The target was dTDP-4-dehydrorhamnose 3,5-epimerase: MNIIKTEIPDVLIFEPKVFGDDRGFFMESFNQRIFNEAVGKEVNFIQDNHSKSSKNVLRGLHYQLQPYAQGKLVRCVVGEVFDVAVDIRKDSPNYGKWVGVHLSAENKKQLWIPEGFAHGFYVLSDTAEFVYKTTNYYSPEHERSILWSDSELNIEWPVSPDCSPSLSSKDLAGKAFKDSDY

The starting binder was a nanobody, numbered sequentially rather than by an antibody scheme: QVQLVESGGGSVQAGGSLRLSCAASGTGFRITAMGWFRQAPGKEREGVAALDTDGGNTYYADSVKGRFTVSLDNAKNTVYLQMNSLKPEDTALYYCAADVRYPGISSSDGDTRYWGQGTQVTVSA

Backbone model:
């Protein structure tokens, strides 16, 4: 397992070691001891989610309010996405900064998105299957959306200039970053 | 099953007004957001206005801000789009959409989006 620090040190990229021959490949996609050592604390994942999305779909930016905040370990198992984490912790030195990472079936990269971050992704391939582990259960009363195109965040989504991403009405009506609570 | 019924489209001259409505019907679900999208000939479908039914937050595309108003009648599950000061550039097929939550969902990414049939809006110069 190779661990890469991003521009926001709490956000980590995990690269599994891949073994292969003419039959295919094998990798250890998750190891609790390795993960906890890399993060520097015990992290317990209690819910796994799986989605499939078509090209040009954008989902996000999502978070849950405390005390139901979610850390997420995310990966793309079919296709490719541009994955974004935004630091929404008001007392963080990185408040309002974001990290974007390409996650794909080919590169097998995983992104650790700590509690106190908003998360979203944009589908680059014809289809993408996105899987992730969370550190807290879904709480619909605490779920929030921040606008994907927020001008203060200024996320550089790899959207073609003449293309509009496909979002749910809820994500389209996401709250401005300056008006979000955490 | 969710069914969306749109009405209020038609032809008007530039500077005119139209009011679109979209009623959602069915049982066994909750609507979490409703919105209006439009598709002009040769263009991609784009979001025009949307409303989060939980938080009351609204969205307007820059091209319609100050001219269009989205509103919701929760009792009737009906979203409205008041379109004022219409321009020829507003000519498009307008679609209603609803984000629908069924029981047992474990993320808003599991909400199902439903579309209406579309209603034509034509604005003459």
């Amino acid at each position: 397992m190779n661990i890469i620090k991003t521009e926001i040190p709490d956000v980590l990229i995990f690269e599994p070691k891949v073994f292969g021959d003419d039959r295919g490949f094998f990798m250890e996609s998750f190891n609790q001891r390795i993960f906890n050592e890399a993060v520097g604390k015990e992290v317990n994942f209690i819910q796994d989610n799986h989605s499939k999305s078509s090209k040009n779909v954008l989902r996000g930016l999502h978070y849950q309010l405390q005390p139901y905040a979610q850390g997420k370990l995310v990966r793309c198992v079919v296709g490719e996405v541009f994955d974004v984490a935004v630091d929404i912790r008001k007392d963080s030195p990185n408040y309002g900064k974001w990290v974007g990472v390409h996650l794909s079936a080919e590169n097998k990269k995983q992104l650790w998105i700590p509690e106190g971050f908003a998360h979203g992704f944009y589908v680059l391939s014809d289809t993408a299957e996105f899987v992730y582990k969370t550190t807290n259960y879904y709480s619909p009363e605490h779920e929030r959306s921040i606008l994907w195109s927020d001008s203060e965040l200024n996320i550089e989504w790899p959207v073609s200039p003449d293309c509009s991403p496909s979002l749910s009405s809820k994500d389209l009506a996401g709250k401005a970053f300056k008006d979000s609570d955490y | 099953q969710v069914q969306l019924v749109e009405s209020g489209g038609g032809s008007v001259q530039a500077g005119g007004s139209l009011r679109l409505s979209c009623a959602a019907s069915g049982t066994g679900f909750r609507i979490t957001a409703m919105g209006w999208f439009r598709q002009a000939p040769g263009k991609e479908r784009e979001g025009v206005a949307a409303l989060d039914t939980d938080g009351g937050n609204t969205y307007y595309a820059d091209s319609v801000k100050g001219r269009f108003t989205v509103s919701l009648d929760n009792a009737k599950n009906t979203v409205y789009l008041q379109m004022n000061s219409l321009k020829p550039e507003d000519t498009a097929l307008y679609y209603c959409a609803a984000d629908v939550r069924y029981p047992g969902i474990s993320s808003s990414d599991g909400d199902t989006r439903y579309w209406g049939q579309g209603t034509q809006v034509t604005v003459s110069a």

The site had two parts. One was a helix and its flanking loops, from the target's Leu167 to Lys175, met by all three CDRs and the framework. The other, reached by CDR3, included the target's Gln47, Arg59, His62, Tyr132, Tyr138 and Glu143. All structures and outcomes here were computed, and real binding may differ.

Each mutant was compared with the parent, the best design up to that point. Swaps always name binder residues.

## Mutant 1

Tyr59Lys + Arg113Tyr changed a CDR2 ring lying against the target's Leu172 and Ala173, and a CDR3 arginine hydrogen-bonded to its Ser166 and Leu167 backbone. The pair was predicted to be harmful. Tyr113 kept the backbone bond, but Lys59 no longer reached Leu172, so lost hydrophobic cover may have contributed.

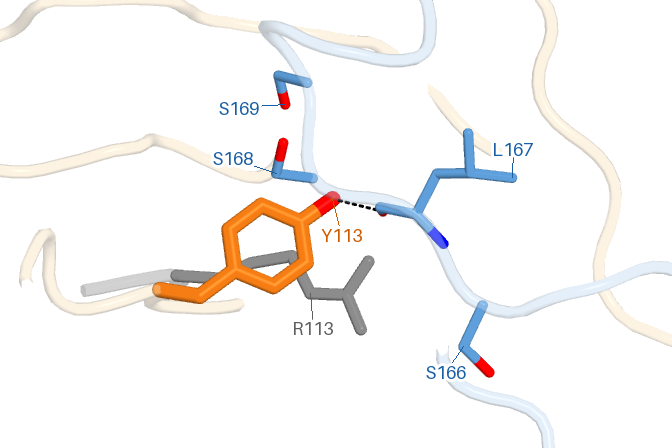
Arg113Tyr beside target residues Ser166 to Ser169, with the old side chain gray, the new one orange and the target blue. The close-ups each come from a single predicted structure, whose polar contacts are dashed; the text goes by what most predictions agree on, which may be fewer bonds.

## Mutant 2

Asp52Ser + Asp99Ala removed two acids. In CDR2, Asp52 formed a salt bridge with the target's Lys170; in CDR3, Asp99 hydrogen-bonded to the backbone of Ser169 and Lys170. The calculation strongly disfavored this mutant and found no reliable pose. An acid suits both a lysine and the exposed amides at a helix's start, so either loss could have mattered.

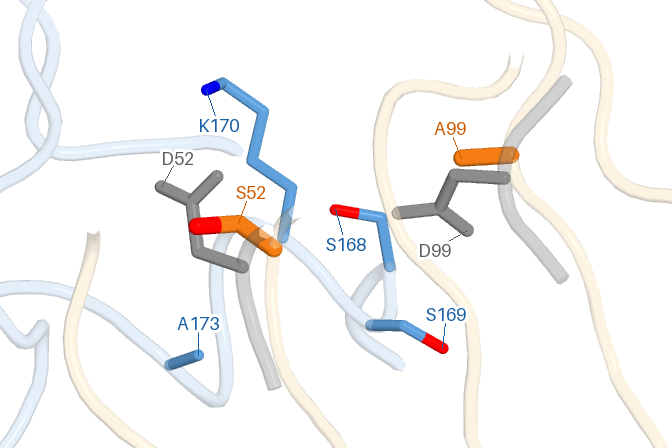
Asp99Ala and Asp52Ser near the target's Ser168, Ser169 and Lys170.

## Mutant 3

Asp99Ile + Asp109Thr replaced the same helix-binding acid and a CDR3 acid paired with the target's Arg59. The result was computed to be highly unfavorable, with the binder's placement uncertain. Isoleucine's side chain cannot accept hydrogen bonds, and threonine offers arginine no countercharge.

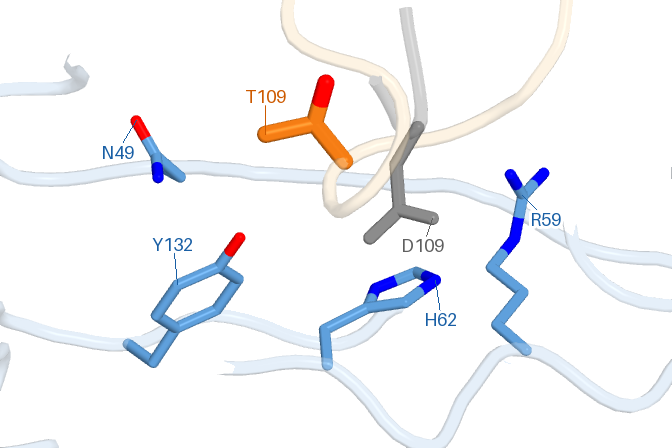
Asp109Thr laid onto the parent's pose, near the target's Arg59, His62 and Tyr132.

## Mutant 4

In Tyr59Leu + Ser106Leu, leucines replaced the ring on the target's Leu172 and a CDR3 serine whose backbone bonded to its Gln47. This was expected to hurt badly. No dependable complex emerged, leaving the cause unclear.

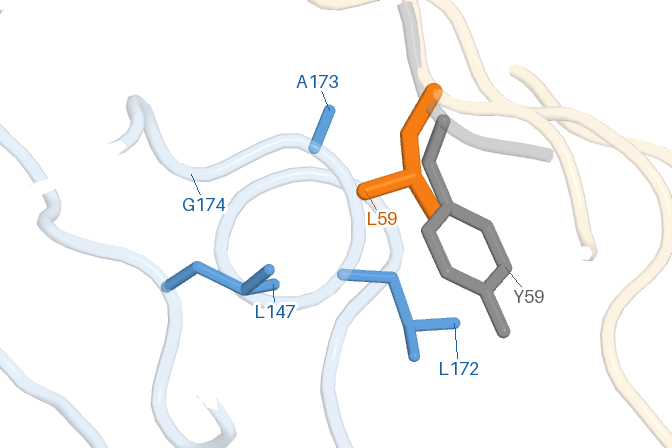
Tyr59Leu near the target's Leu147, Leu172 and Ala173.

## Mutant 5

Asp99Gln + Ser106Trp revisited the acid at the target's helix and the serine at its Gln47. The mutant was far inferior by the score. Trp106 kept the backbone bond and leaned on the target's Tyr138, but Gln99 bonded to Ser168 instead of the helix backbone, plausibly a poor exchange.

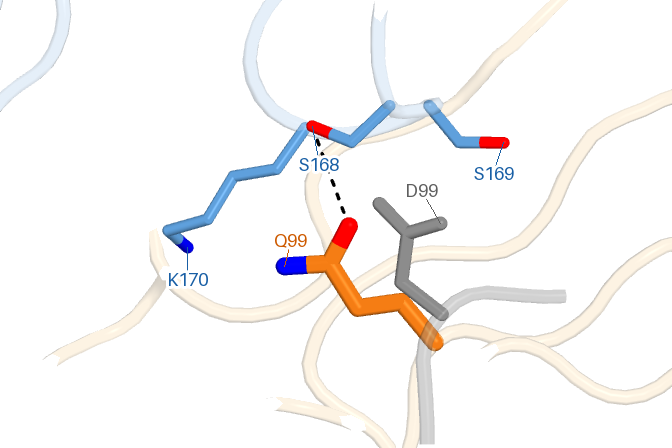
Asp99Gln beside the target's Ser168, Ser169 and Lys170.

## Mutant 6

Asp52Glu + Asn57Asp lengthened a partner of the target's Lys170 and charged a CDR2 asparagine bonded to its Ala173 and Gly174 backbone. The prediction was that this would be very harmful. Glu52 retained the salt bridge, while Asp57 traded its bonds for contact with the target's Lys175, perhaps because aspartate cannot donate to backbone carbonyls.

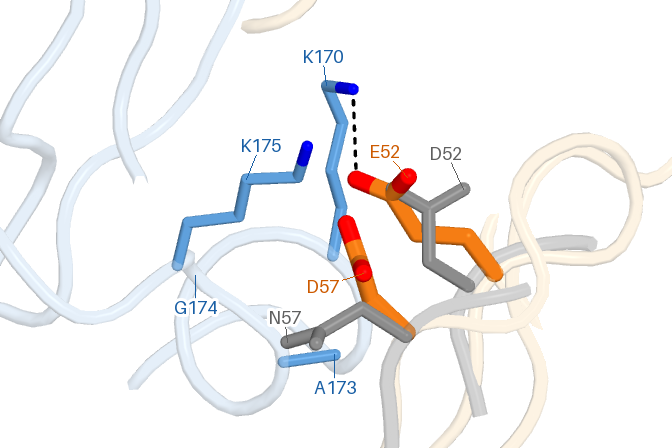
Asn57Asp and Asp52Glu near the target's Lys170 and Ala173 to Lys175.

## Mutant 7

Thr32Lys + Ser106Phe altered a CDR1 threonine grazing the target's Lys170 and the serine at its Gln47. The pair was heavily disfavored by the calculation, and its pose was unresolved. Repulsion between lysines or crowding by the ring could have been responsible.

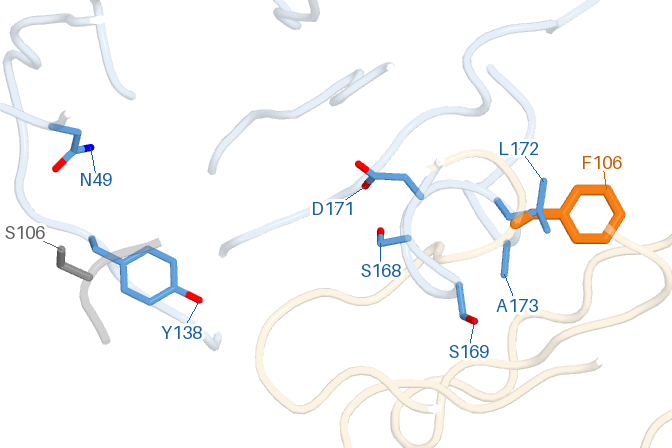
Ser106Phe laid onto the parent's pose, with the target's Asn49, Tyr138 and Ser169 among the residues drawn.

## Mutant 8

Thr32Gln + Ser107Val changed that threonine again, along with a CDR3 serine brushing the target's Tyr132, Tyr138 and Glu143. This was computed to be unfavorable. Both new residues made only faint contact, but the binder's Asp52 lost its bridge to the target's Lys170, suggesting an indirect cost.

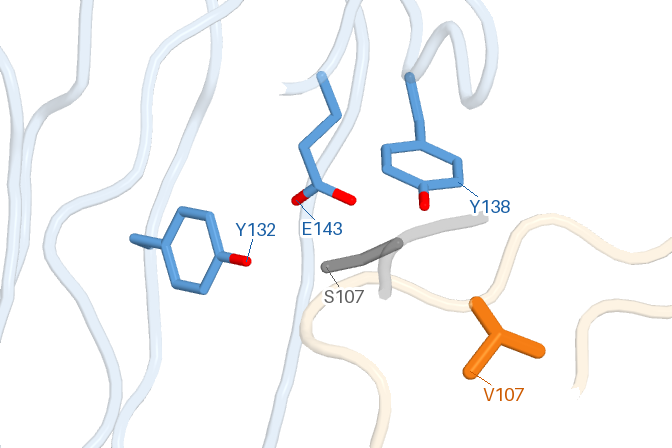
Ser107Val near the target's Tyr132, Tyr138 and Glu143.

## Mutant 9

Asp54Trp + Tyr59Glu replaced CDR2's other acid paired with the target's Lys170, and the ring covering its Leu172. The swaps were expected to hurt greatly. Trp54 met the target's Pro140, and Glu59 lay against Leu147 and Ala173. Giving up a salt bridge while putting a charge on a nonpolar patch probably outweighed the new packing.

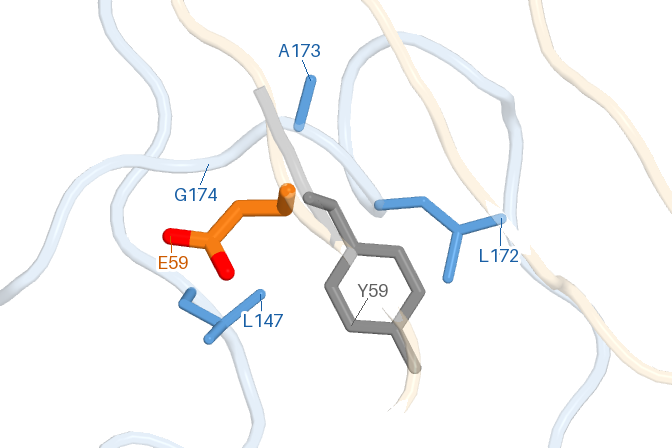
Tyr59Glu near the target's Leu147, Leu172 and Ala173.

## Mutant 10

Asp99Leu + Arg101Ile replaced the helix-binding acid and a CDR3 arginine that hydrogen-bonded to the target's Tyr138 and paired with its Glu143. By the score this was much inferior, and no trustworthy pose appeared. Neither hydrocarbon side chain could have supplied those polar bonds.

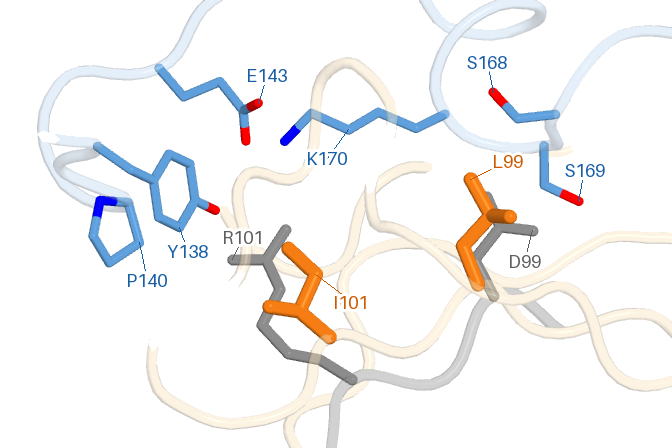
Asp99Leu and Arg101Ile near the target's Tyr138, Glu143, Ser169 and Lys170.

## Mutant 11

Arg101Lys + Ser108Pro changed that arginine and a CDR3 serine hydrogen-bonded to the target's Glu143. The pair was predicted to be helpful and became the parent. Lys101 preserved the arginine's bonds and added contact with the target's Pro140, while Pro108 nestled against its His62 and Tyr138. The binder's Ser107 and Asp109 gained bonds to the target's Tyr132, although Asn57 lost its backbone bonds. Proline may have stiffened the loop in a suitable shape, but neither swap was tested alone.

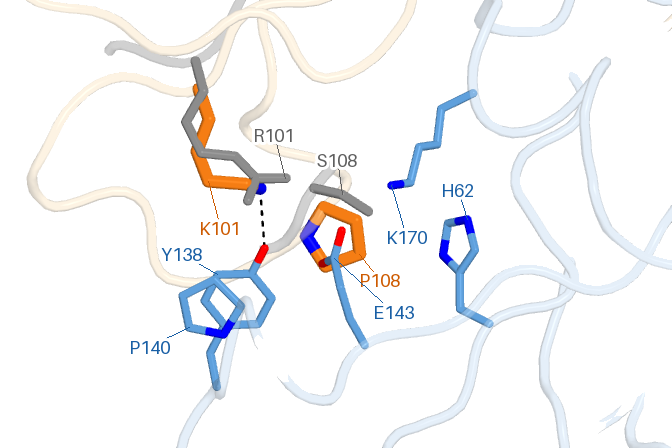
Arg101Lys and Ser108Pro near the target's His62, Tyr138, Pro140 and Glu143.

## Mutant 12

Asn57Trp + Ser107Ile enlarged an asparagine now only skimming the target's Ala173 to Lys175, and the serine newly bonded to its Tyr132. This was computed to be very unfavorable, with no credible placement. The lost hydroxyl and the added bulk were both possible causes.

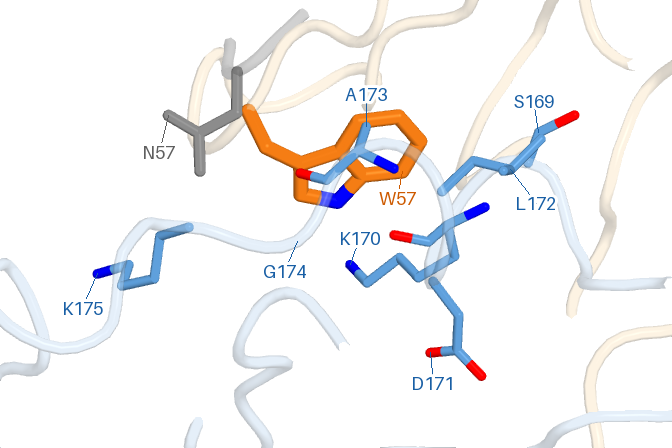
Asn57Trp laid onto the parent's pose, near target residues Ser169 to Lys175.

## Mutant 13

Gly55Asn + Arg113Gln changed a CDR2 glycine with no lasting contact and the arginine bonded to the target's Leu167 backbone. The calculation favored this mutant, which took over as parent. Both new residues touched the target only lightly. The binder's Asn57 regained its bonds to the target's Ala173 and Gly174, while Asp109 lost its salt bridge to Arg59. A better-seated CDR2 might explain the gain, though the contacts did not settle it.

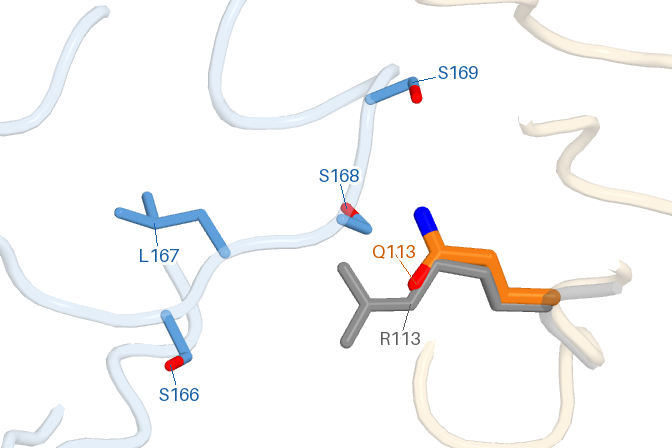
Arg113Gln beside target residues Ser166 to Ser169.

## Mutant 14

Ala33Gln + Ala50His enlarged two alanines, in CDR1 and CDR2, that rested on the target's Ser169, with Ala33 also touching Lys170. The pair was predicted to be severely harmful. The complex could not be modelled reliably, possibly because the helix left too little room.

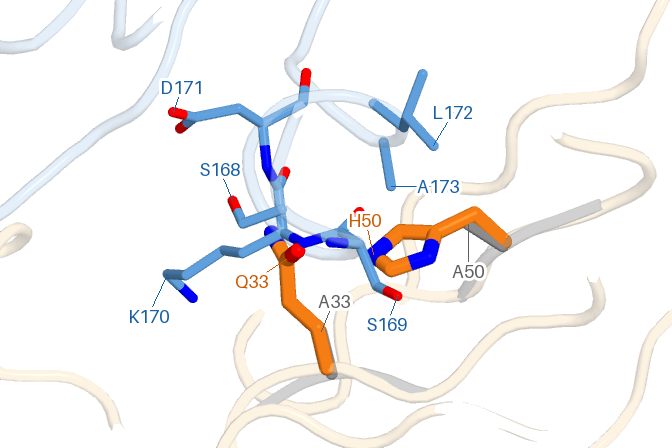
Ala50His and Ala33Gln laid onto the parent's pose, near target residues Ser168 to Ala173.

## Mutant 15

Ala33Gly + Thr112Ile trimmed the same CDR1 alanine and changed a CDR3 threonine with no stable target contact. This was superior by the score, and both swaps were carried forward. Gly33 made only slight contact and Ile112 no steady one, but the binder's Gly35 backbone now bonded to the target's Ser169. Removing a methyl may have let the helix settle closer. The binder's Ser106 also added a bond to the target's Gln47, and Lys101 left Glu143 and Pro140 to lie against Tyr138.

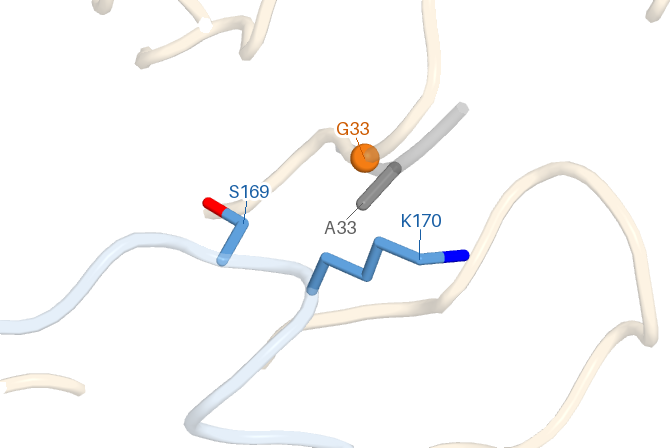
Ala33Gly beside the target's Ser169 and Lys170.

## Mutant 16

Thr58Pro + Asp109Leu altered a CDR2 threonine at the edge of the target's Ala173, and the acid that now hydrogen-bonded to its Arg59, His62 and Tyr132. The mutant was expected to hurt considerably. Leu109 found nonpolar contacts, including the target's Phe121 and Phe130, but gave up those bonds, which probably mattered more. Pro58 remained peripheral, though it may have strained CDR2.

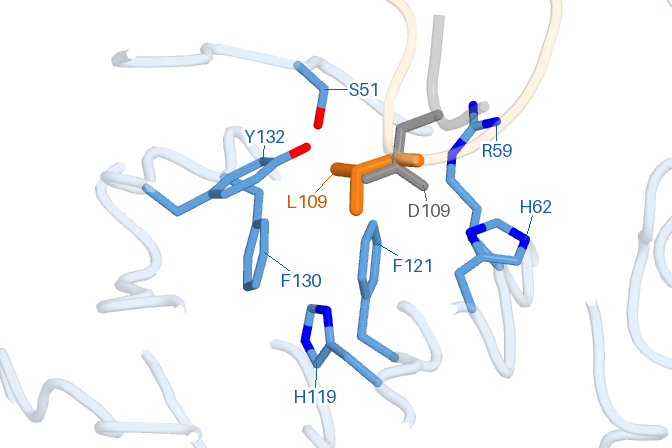
Asp109Leu among the target's Arg59, His62, Phe121, Phe130 and Tyr132.

## Mutant 17

Pro108Phe + Asp109Leu combined the same leucine swap with replacement of the proline against the target's His62 and Tyr138. It was disfavored by the calculation. Phe108 contacted the target's His62, Glu143 and Arg144 but not Tyr138, and Leu109 again packed without hydrogen bonding. Extra hydrophobic contact apparently did not compensate.

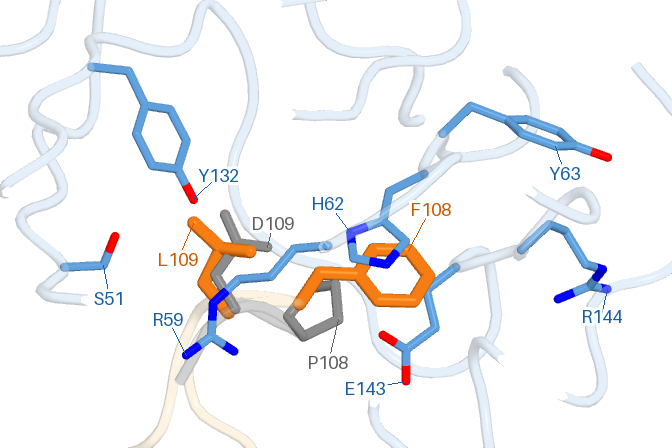
Asp109Leu and Pro108Phe near the target's Arg59, His62, Tyr132 and Glu143.

## Mutant 18

Asp99Gln + Pro108Gln put amides in place of the helix-binding acid and that proline. The outcome was computed to be unfavorable. This time Gln99 kept the bonds to the target's helix backbone, and Gln108 bonded to its Ser145. However, the binder's Gly35 lost its bond to the target's Ser169, and positions 101 and 108 no longer packed against Tyr138, hinting at a looser fit.

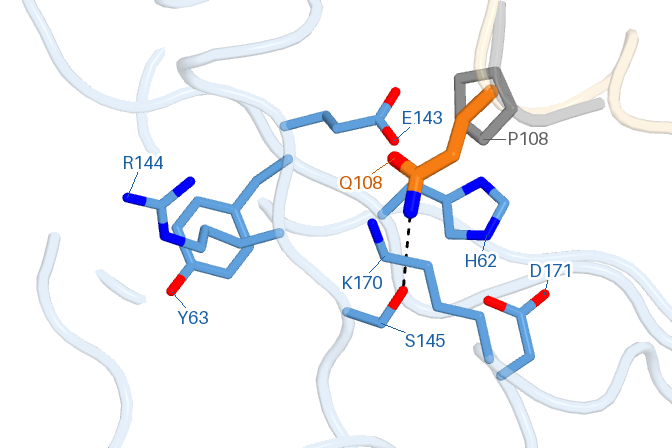
Pro108Gln near the target's His62, Glu143 and Ser145.

## What the predictions favor

The best design was mutant 15, which carried Ala33Gly + Gly55Asn + Arg101Lys + Ser108Pro + Thr112Ile + Arg113Gln. It was far superior to the start by the score, with a confidently predicted interface.

Its sequence was: QVQLVESGGGSVQAGGSLRLSCAASGTGFRITGMGWFRQAPGKEREGVAALDTDNGNTYYADSVKGRFTVSLDNAKNTVYLQMNSLKPEDTALYYCAADVKYPGISSPDGDIQYWGQGTQVTVSA

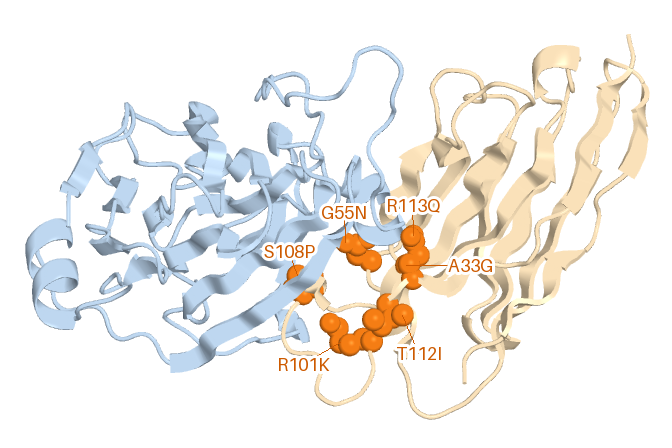
The final complex, with the target pale blue, the binder pale orange and side chains differing from the start as orange spheres.

Because swaps came in pairs, individual preferences remain inferences. At the target's helix, the predictions favored binder aspartates at 52 and 54 for Lys170, and at 99 for the backbone. They favored small residues at 33 and 50, with Gly35 bonding to Ser169, and the binder's Phe37 and Tyr59 covering Leu172, with Asn57 bonding to the Ala173 backbone.

In CDR3, they favored Lys101 and a compact Pro108 against the target's Tyr138, serines at 106 and 107 for its Gln47 and Tyr132, and Asp109 for hydrogen bonds to its Arg59, His62 and Tyr132. Salt bridges to the target's Arg59 and Glu143 appeared dispensable. The changes to avoid, by these predictions, were bulk at binder positions 33, 50 and 106, loss of the ring at 59, and hydrophobic replacements for the aspartates or for Ser107.